# Fitting a nanobody to a charged edge of a Bacillales acyl-CoA thioester hydrolase

A site that places opposite charges side by side is awkward to bind, because a side chain that attracts one neighbour may repel the next, and any charge buried without a partner loses its water at a cost. The site on this Bacillales acyl-CoA thioester hydrolase posed that problem: one loop carried consecutive arginine, aspartate and lysine residues, beside strands that mixed glutamates with aliphatic side chains.

Target sequence: MSGVTYELSVQWGDTDAAGIVYYPNYYKWMDQATHNFFKSIEFATSRLMKEEQIGLPLLETRCNFFQPLVFEDPFIISTTVIEIRDKVFQLSHRFYKESELVAEGSEVRAWTSFEGNKPKAVSIPGVVREKMVIA

Starting nanobody (VHH) sequence: QVQLVESGGGSVQAGGSLRLSCAASGVIDSIDDMGWFRQAPGKQREFVAAIDIEKGITYYADSVKGRFTITRDNAKNTMYLQMDSLKPEDTAVYYCNALSFDDAFTIERYWGQGTQVTVSS

Every statement about binding here came from scoring a predicted interface, so structures and outcomes alike were computed, not measured. Each design was compared with the parent sequence, the best one at that point. Numbering is sequential along each chain and follows no antibody scheme, and all substitutions were in the binder.

## 1. Asp33His

Asp33, in the binder's CDR1, formed a salt bridge with target Arg85. With histidine there, the design scored far below the parent sequence and could not be placed reliably on the target. Histidine is larger and mostly neutral, so either lost charge or added bulk may have been responsible.

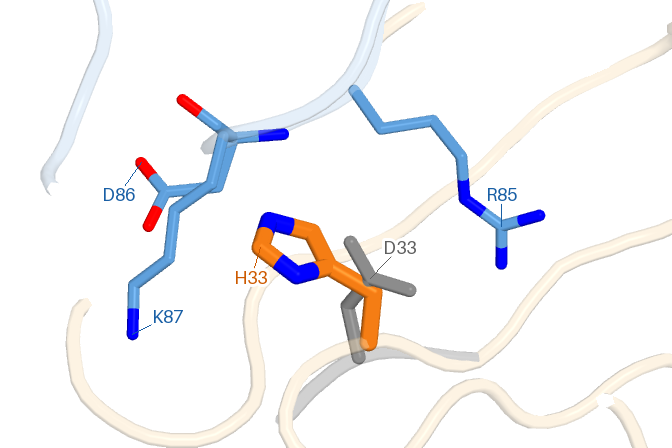
Asp33His overlaid on the parent pose near target Arg85, Asp86 and Lys87, with the old side chain gray, the new one orange and target residues blue. The close-ups each come from a single predicted structure, whose polar contacts are dashed; the discussion ignores those that don't recur across predictions.

## 2. Asp33Gly

The same partner of target Arg85 was changed to glycine. This design underperformed in silico, and its binding mode was uncertain. Since glycine adds no bulk, the result suggested that the aspartate side chain itself was useful, although extra backbone flexibility could also have mattered.

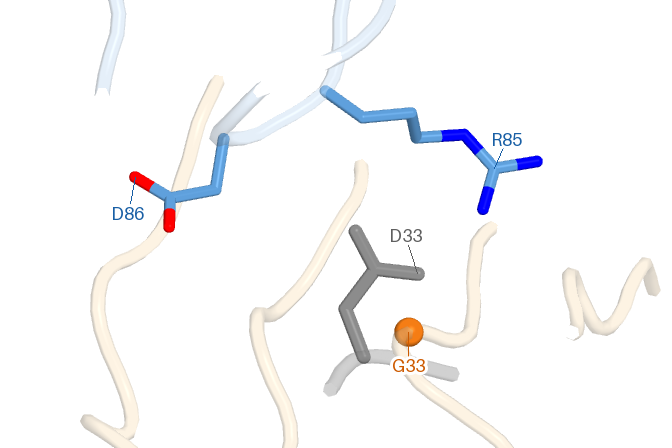
Asp33Gly beside target Arg85 and Asp86.

## 3. Tyr59Asn

Tyr59 in CDR2 lay against target Arg85, Asp86 and Arg129 and hydrogen-bonded to Asp86. The asparagine design was predicted to bind more tightly and became the parent sequence.

Asn59 touched target Ile84 and hydrogen-bonded to Arg129. Binder Asp33 gained a hydrogen bond to the backbone of target Asp86, while binder Phe47 and Phe101 reached target Ile84 and Leu59, respectively. The salt bridges of binder Asp32 and Asp33 were lost, along with Ala50's packing against target Arg85. The smaller side chain may have let the nanobody settle differently.

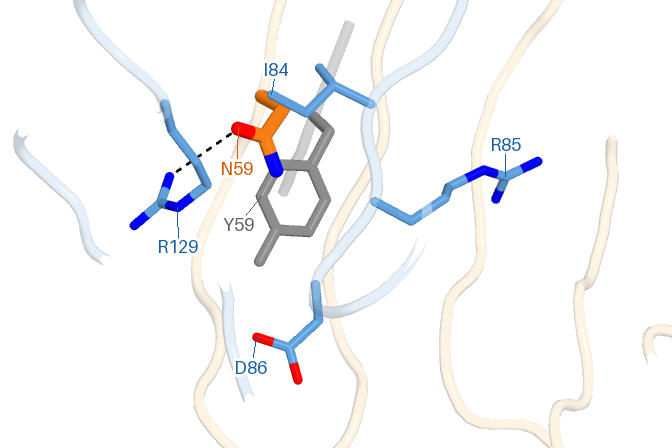
Tyr59Asn among target Ile84, Arg85, Asp86 and Arg129.

## 4. Asp52Phe + Asn59Ser + Leu99Ser

In CDR2, Asp52 sat against the like-charged target Asp86, and Asn59 contacted target Ile84 and Arg129. Leu99 in CDR3 rested on target Arg85. Replacing all three gave a design that scored far below the parent sequence. No dependable pose emerged, so the loss could not be assigned, though removing leucine's packing was one plausible cause.

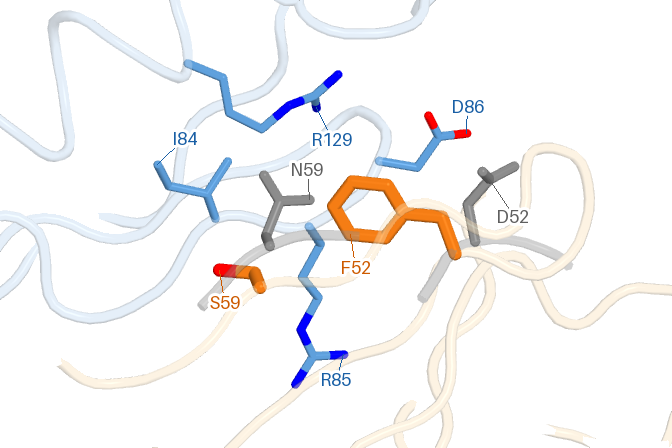
Asp52Phe and Asn59Ser with target Ile84, Arg85, Asp86 and Arg129.

## 5. Asp33Leu + Ala50Leu

Binder Asp33 touched target Arg85 and hydrogen-bonded to the Asp86 backbone, while Ala50 in CDR2 only grazed target Ile84 and Arg85. The double leucine design underperformed badly in silico and yielded no trustworthy complex. A leucine side chain cannot supply that hydrogen bond, and the second leucine may have crowded the target loop.

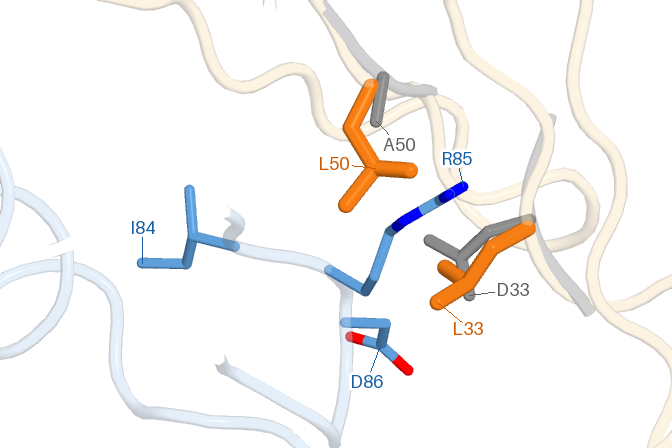
Asp33Leu + Ala50Leu overlaid on the parent pose, with target Ile84, Arg85 and Asp86.

## 6. Ile31Leu + Asn59Ser + Phe101Ile

Ile31 in CDR1 had no consistent target contact, and Asn59 met target Ile84 and Arg129. Phe101 in CDR3 spread across target Leu59, Lys87, Val88, Ala110 and Ala121. The design outperformed the parent sequence in silico, and all three substitutions were carried forward.

Leu31 likewise had no consistent contact, Ser59 preserved the asparagine's interactions, and Ile101 packed only against target Val88. Binder Asp32 regained its salt bridge with target Lys87, which may have outweighed the reduced packing. No single substitution could be credited.

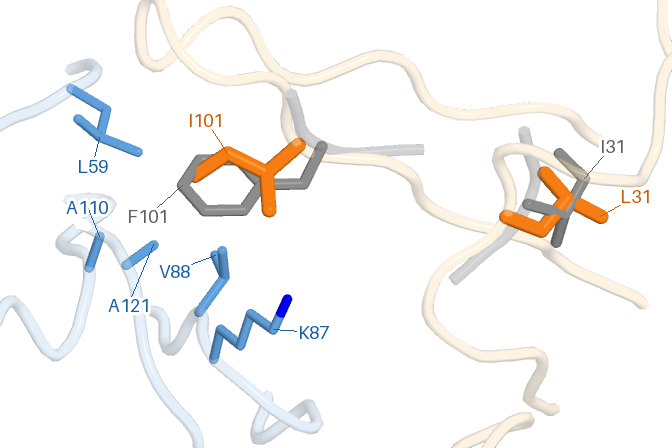
Phe101Ile and Ile31Leu, shown with target Leu59, Lys87, Val88, Ala110 and Ala121.

## 7. Asp52Glu + Leu99Gly

Binder Asp52 adjoined target Asp86, and binder Leu99 lay on target Arg85. This design was predicted to bind more weakly than the parent sequence. Glu52 still held a negative charge beside target Asp86, while Gly99 hardly reached Arg85. The pair probably gave up packing without relieving the repulsion.

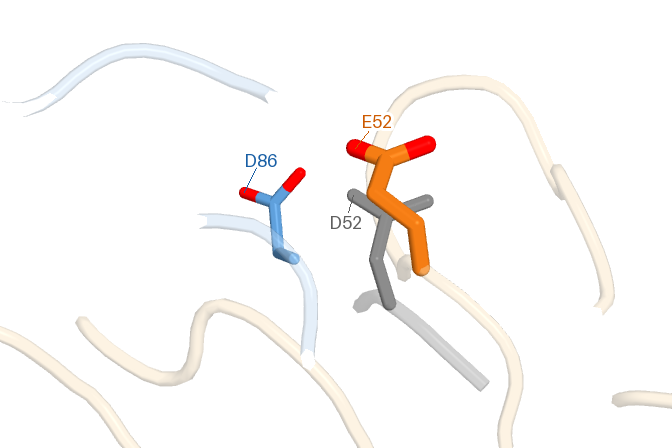
Asp52Glu next to target Asp86.

## 8. Ala50Lys + Asp52Ser + Leu99Arg

Binder Ala50 skimmed target Ile84 and Arg85, Asp52 faced target Asp86, and Leu99 contacted target Arg85. The triple substitution scored far below the parent sequence, with no reliable docking arrangement. Two long, positive side chains near the target arginine could have brought both repulsion and crowding.

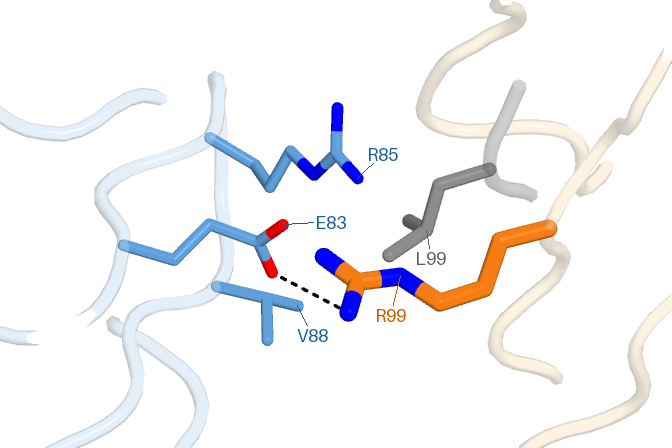
Leu99Arg with target Glu83, Arg85 and Val88.

## 9. Phe105Val

Phe105 in CDR3 covered target Leu59, Ala110, Thr112, Pro119, Lys120 and Ala121. With valine in its place, the design underperformed in silico. Val105 made only glancing contact with target Leu59, although binder Ala104 picked up target Thr112. The short side chain apparently could not span this largely nonpolar patch as the ring had.

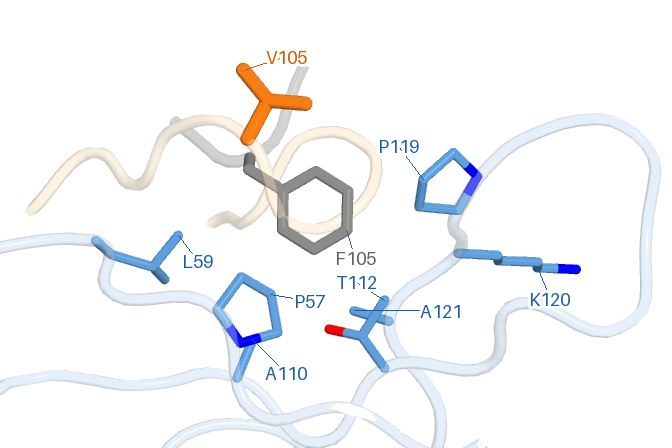
Phe105Val with target Pro57, Leu59, Ala110, Thr112, Pro119, Lys120 and Ala121.

## 10. Arg109Tyr

Arg109 in CDR3 formed a salt bridge with target Glu83 but also lay near the positive Arg85. The tyrosine design scored about level with the parent sequence and was not kept. Tyr109 brushed target Glu83, Arg85 and Val108, while framework Phe47 and Asp62 gained contacts around target Ile134. Losing an attraction and a repulsion together may have roughly balanced out.

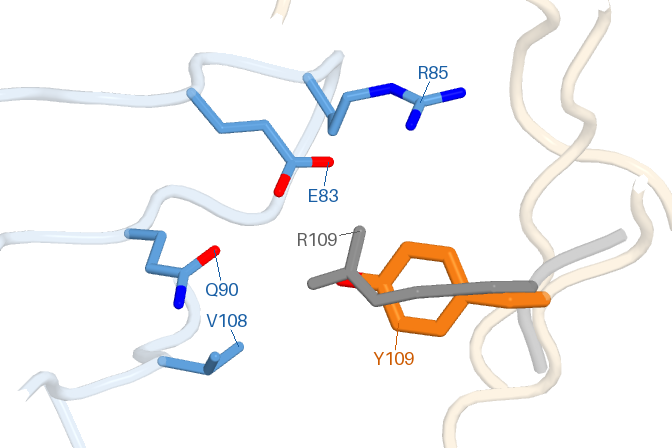
Arg109Tyr near target Glu83, Arg85, Gln90 and Val108.

## 11. Asp33Ile + Ser59Asn

In this parent sequence, Asp33 made both a salt bridge with target Arg85 and a hydrogen bond to the Asp86 backbone. Ser59 contacted target Ile84 and Arg129. Predicted binding was far weaker after the two substitutions, and the pose was unresolved. Asparagine at 59 had been accommodated in design 3, making the loss of Asp33 the likelier cause.

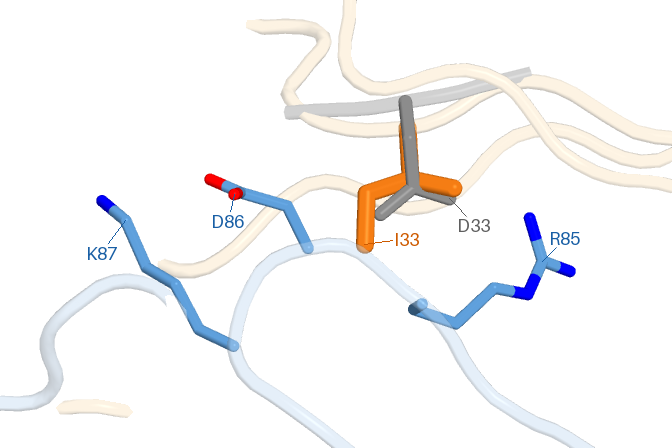
Asp33Ile overlaid on the parent pose beside target Arg85, Asp86 and Lys87.

## 12. Gly35Glu

Gly35 in CDR1 was just within reach of target Arg85. The glutamate design scored far below the parent sequence and gave no credible pose. Although an acid could in principle pair with the arginine, there may have been no room for its side chain.

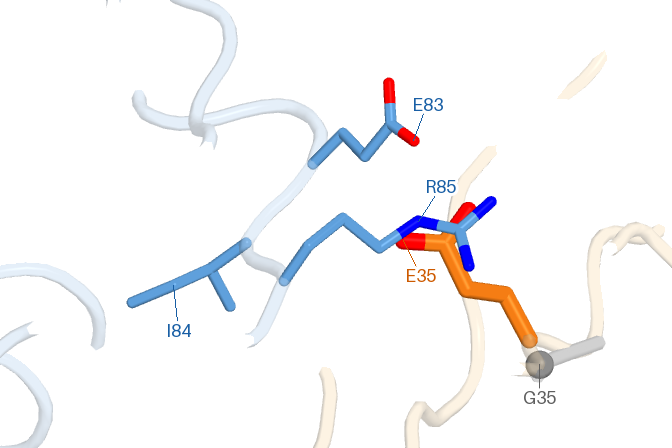
Gly35Glu overlaid on the parent pose near target Glu83, Ile84 and Arg85.

## 13. Asp32Ala

Asp32 in CDR1 paired with target Lys87 while sitting close to the like-charged Asp86. Changing it to alanine made the design underperform by a wide margin in silico, and the complex could not be modelled with confidence. The salt bridge was probably worth more than relief from the neighbouring acid.

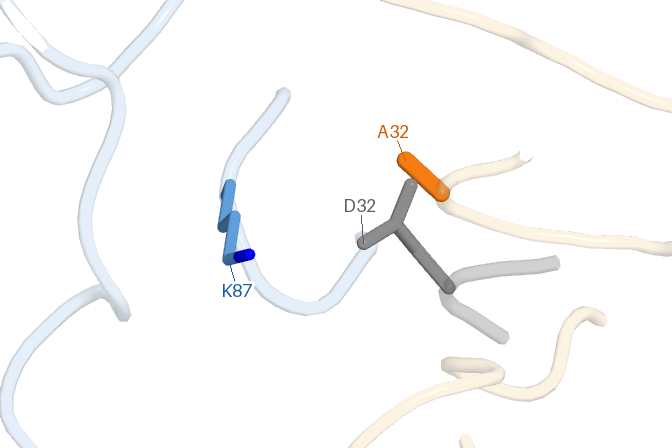
Asp32Ala beside target Lys87.

## 14. Ala50Ser

Binder Ala50 made marginal contact with target Ile84 and Arg85. Serine left predicted binding essentially unchanged, so alanine stayed. Ser50 hydrogen-bonded to the backbone of target Ile84, and binder Phe47 traded target Ile84 for Ile134. The new bond may only have repaid the cost of taking the hydroxyl out of water.

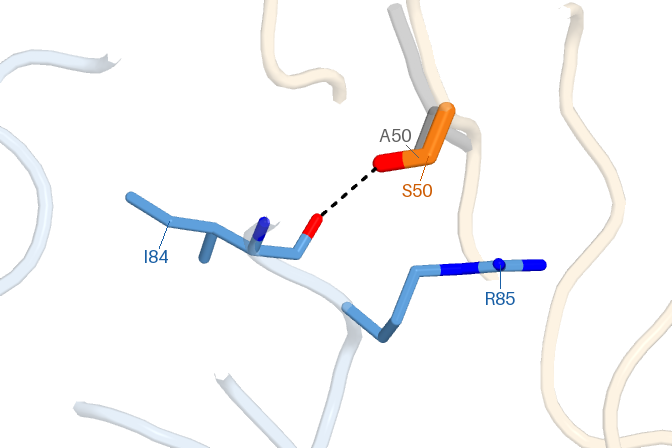
Ala50Ser with target Ile84 and Arg85.

## 15. Asp52Lys + Leu99Tyr + Arg109Tyr

Binder Asp52 abutted target Asp86, Leu99 leaned on target Arg85, and Arg109 paired with target Glu83. Together, the substitutions scored below the parent sequence.

Lys52 formed a salt bridge with target Asp86 and a hydrogen bond to Ser123. Tyr99 touched target Arg85 and Val88 and hydrogen-bonded to the backbone of Asp86 and Lys87. Tyr109 had no lasting contact, and binder Ile101 exchanged target Val88 for Lys87. With these polar gains, the contacts did not readily explain the decline.

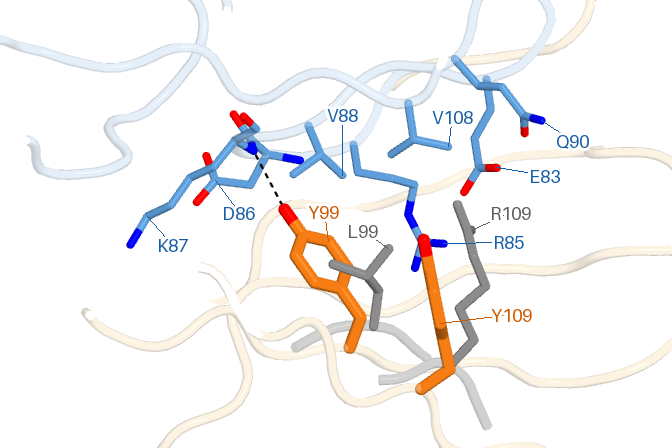
Leu99Tyr and Arg109Tyr with target Glu83, Arg85, Asp86, Lys87, Val88, Gln90 and Val108.

## 16. Ile57Asp + Ile107Leu

Ile57 in CDR2 rested against target Arg129, and Ile107 in CDR3 against target Leu59. The design scored above the parent sequence and replaced it. Asp57 only just reached target Arg129, while Leu107 kept the contact with target Leu59. Binder Asp33 and Ile101 gained packing against target Asp86 and Lys87, respectively. An acid near the arginine or a better aliphatic fit could have helped, but neither was tested alone.

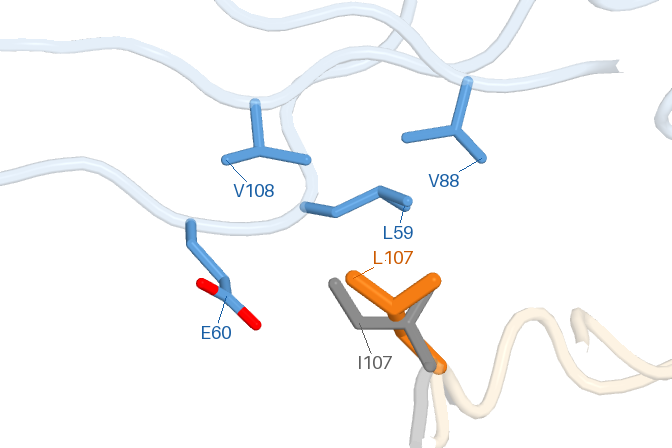
Ile107Leu among target Leu59, Glu60, Val88 and Val108.

## 17. Gly35His + Asn97Leu

Binder Gly35 lay at the edge of target Arg85, to which Asn97 in CDR3 hydrogen-bonded. The design was predicted to bind far more weakly and had no well-defined pose. Bulk at 35 may again have been harmful, and leucine at 97 could not replace the amide's hydrogen bonding.

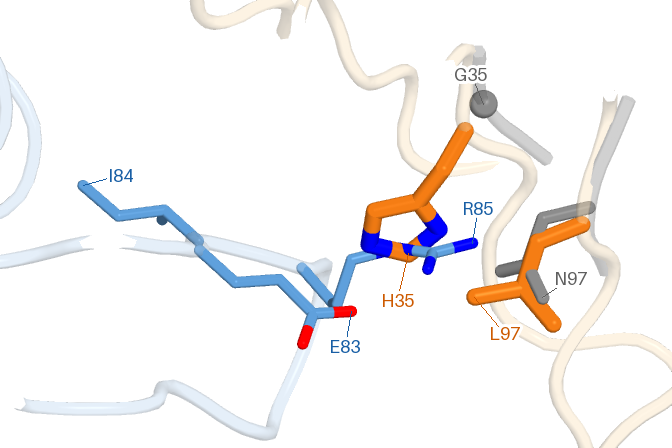
Gly35His + Asn97Leu overlaid on the parent pose, with target Glu83, Ile84 and Arg85.

## 18. Asp52Phe + Lys55Ser

Binder Asp52 still sat against target Asp86, and Lys55 in CDR2 lightly touched target Ser123. This design outperformed the parent sequence in silico, and both substitutions were kept.

Phe52 lay across target Arg85, Asp86 and Arg129, while Ser55 made no regular contact. Binder Asp57 now formed a salt bridge with target Arg129, which lost its hydrogen bond to Ser59. The ring plausibly replaced repulsion with packing, though its effect was not isolated. Its presence here suggested that Phe52 alone did not explain design 4.

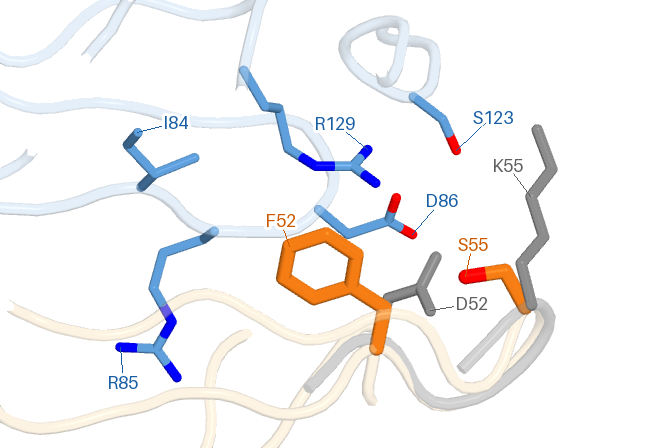
Asp52Phe + Lys55Ser with target Ile84, Arg85, Asp86, Ser123 and Arg129.

## The resulting nanobody

Design 18 was the best overall, scoring far above the starting nanobody with a confidently predicted interface. It carried Ile31Leu + Asp52Phe + Lys55Ser + Ile57Asp + Tyr59Ser + Phe101Ile + Ile107Leu.

Final sequence: QVQLVESGGGSVQAGGSLRLSCAASGVIDSLDDMGWFRQAPGKQREFVAAIFIESGDTSYADSVKGRFTITRDNAKNTMYLQMDSLKPEDTAVYYCNALSIDDAFTLERYWGQGTQVTVSS

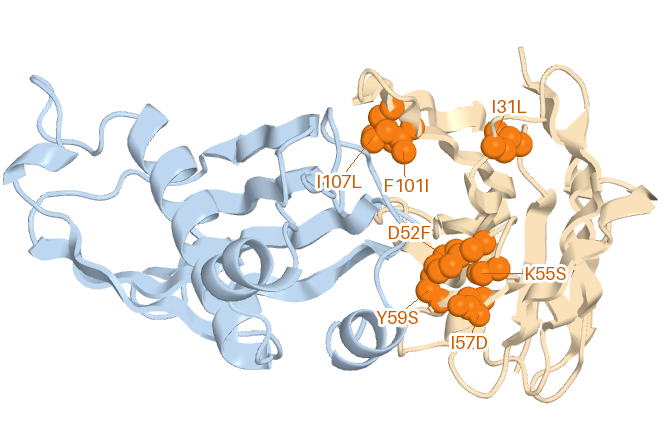
The whole final complex, with the target pale blue, the binder pale orange and side chains that differ from the start as orange spheres.

## What this target wants from a binder

The predictions favored two CDR1 aspartates facing the charged loop: Asp32 for target Lys87, and Asp33 for target Arg85 and the Asp86 backbone. Around that arginine they favored glycine at binder position 35 and a small residue, alanine or serine, at 50. Hydrogen-bonding Asn97 and aliphatic Leu99 also appeared useful, although both were changed only in combinations.

On the nonpolar patch, the ring of binder Phe105 was preferred to valine, with aliphatic residues at 101 and 107 alongside. In CDR2, the favored combination was phenylalanine at 52, aspartate at 57 facing target Arg129, and a small polar residue at 59 beside target Ile84. Support for 52, 57, 101 and 107 came only from combined substitutions. Position 109 accepted either arginine or tyrosine.

The predictions disfavored removing either CDR1 aspartate, shrinking Phe105 to valine, and placing large side chains at 35 or 50, even one whose charge complemented target Arg85. Added hydrogen bonds and salt bridges did not by themselves ensure tighter predicted binding.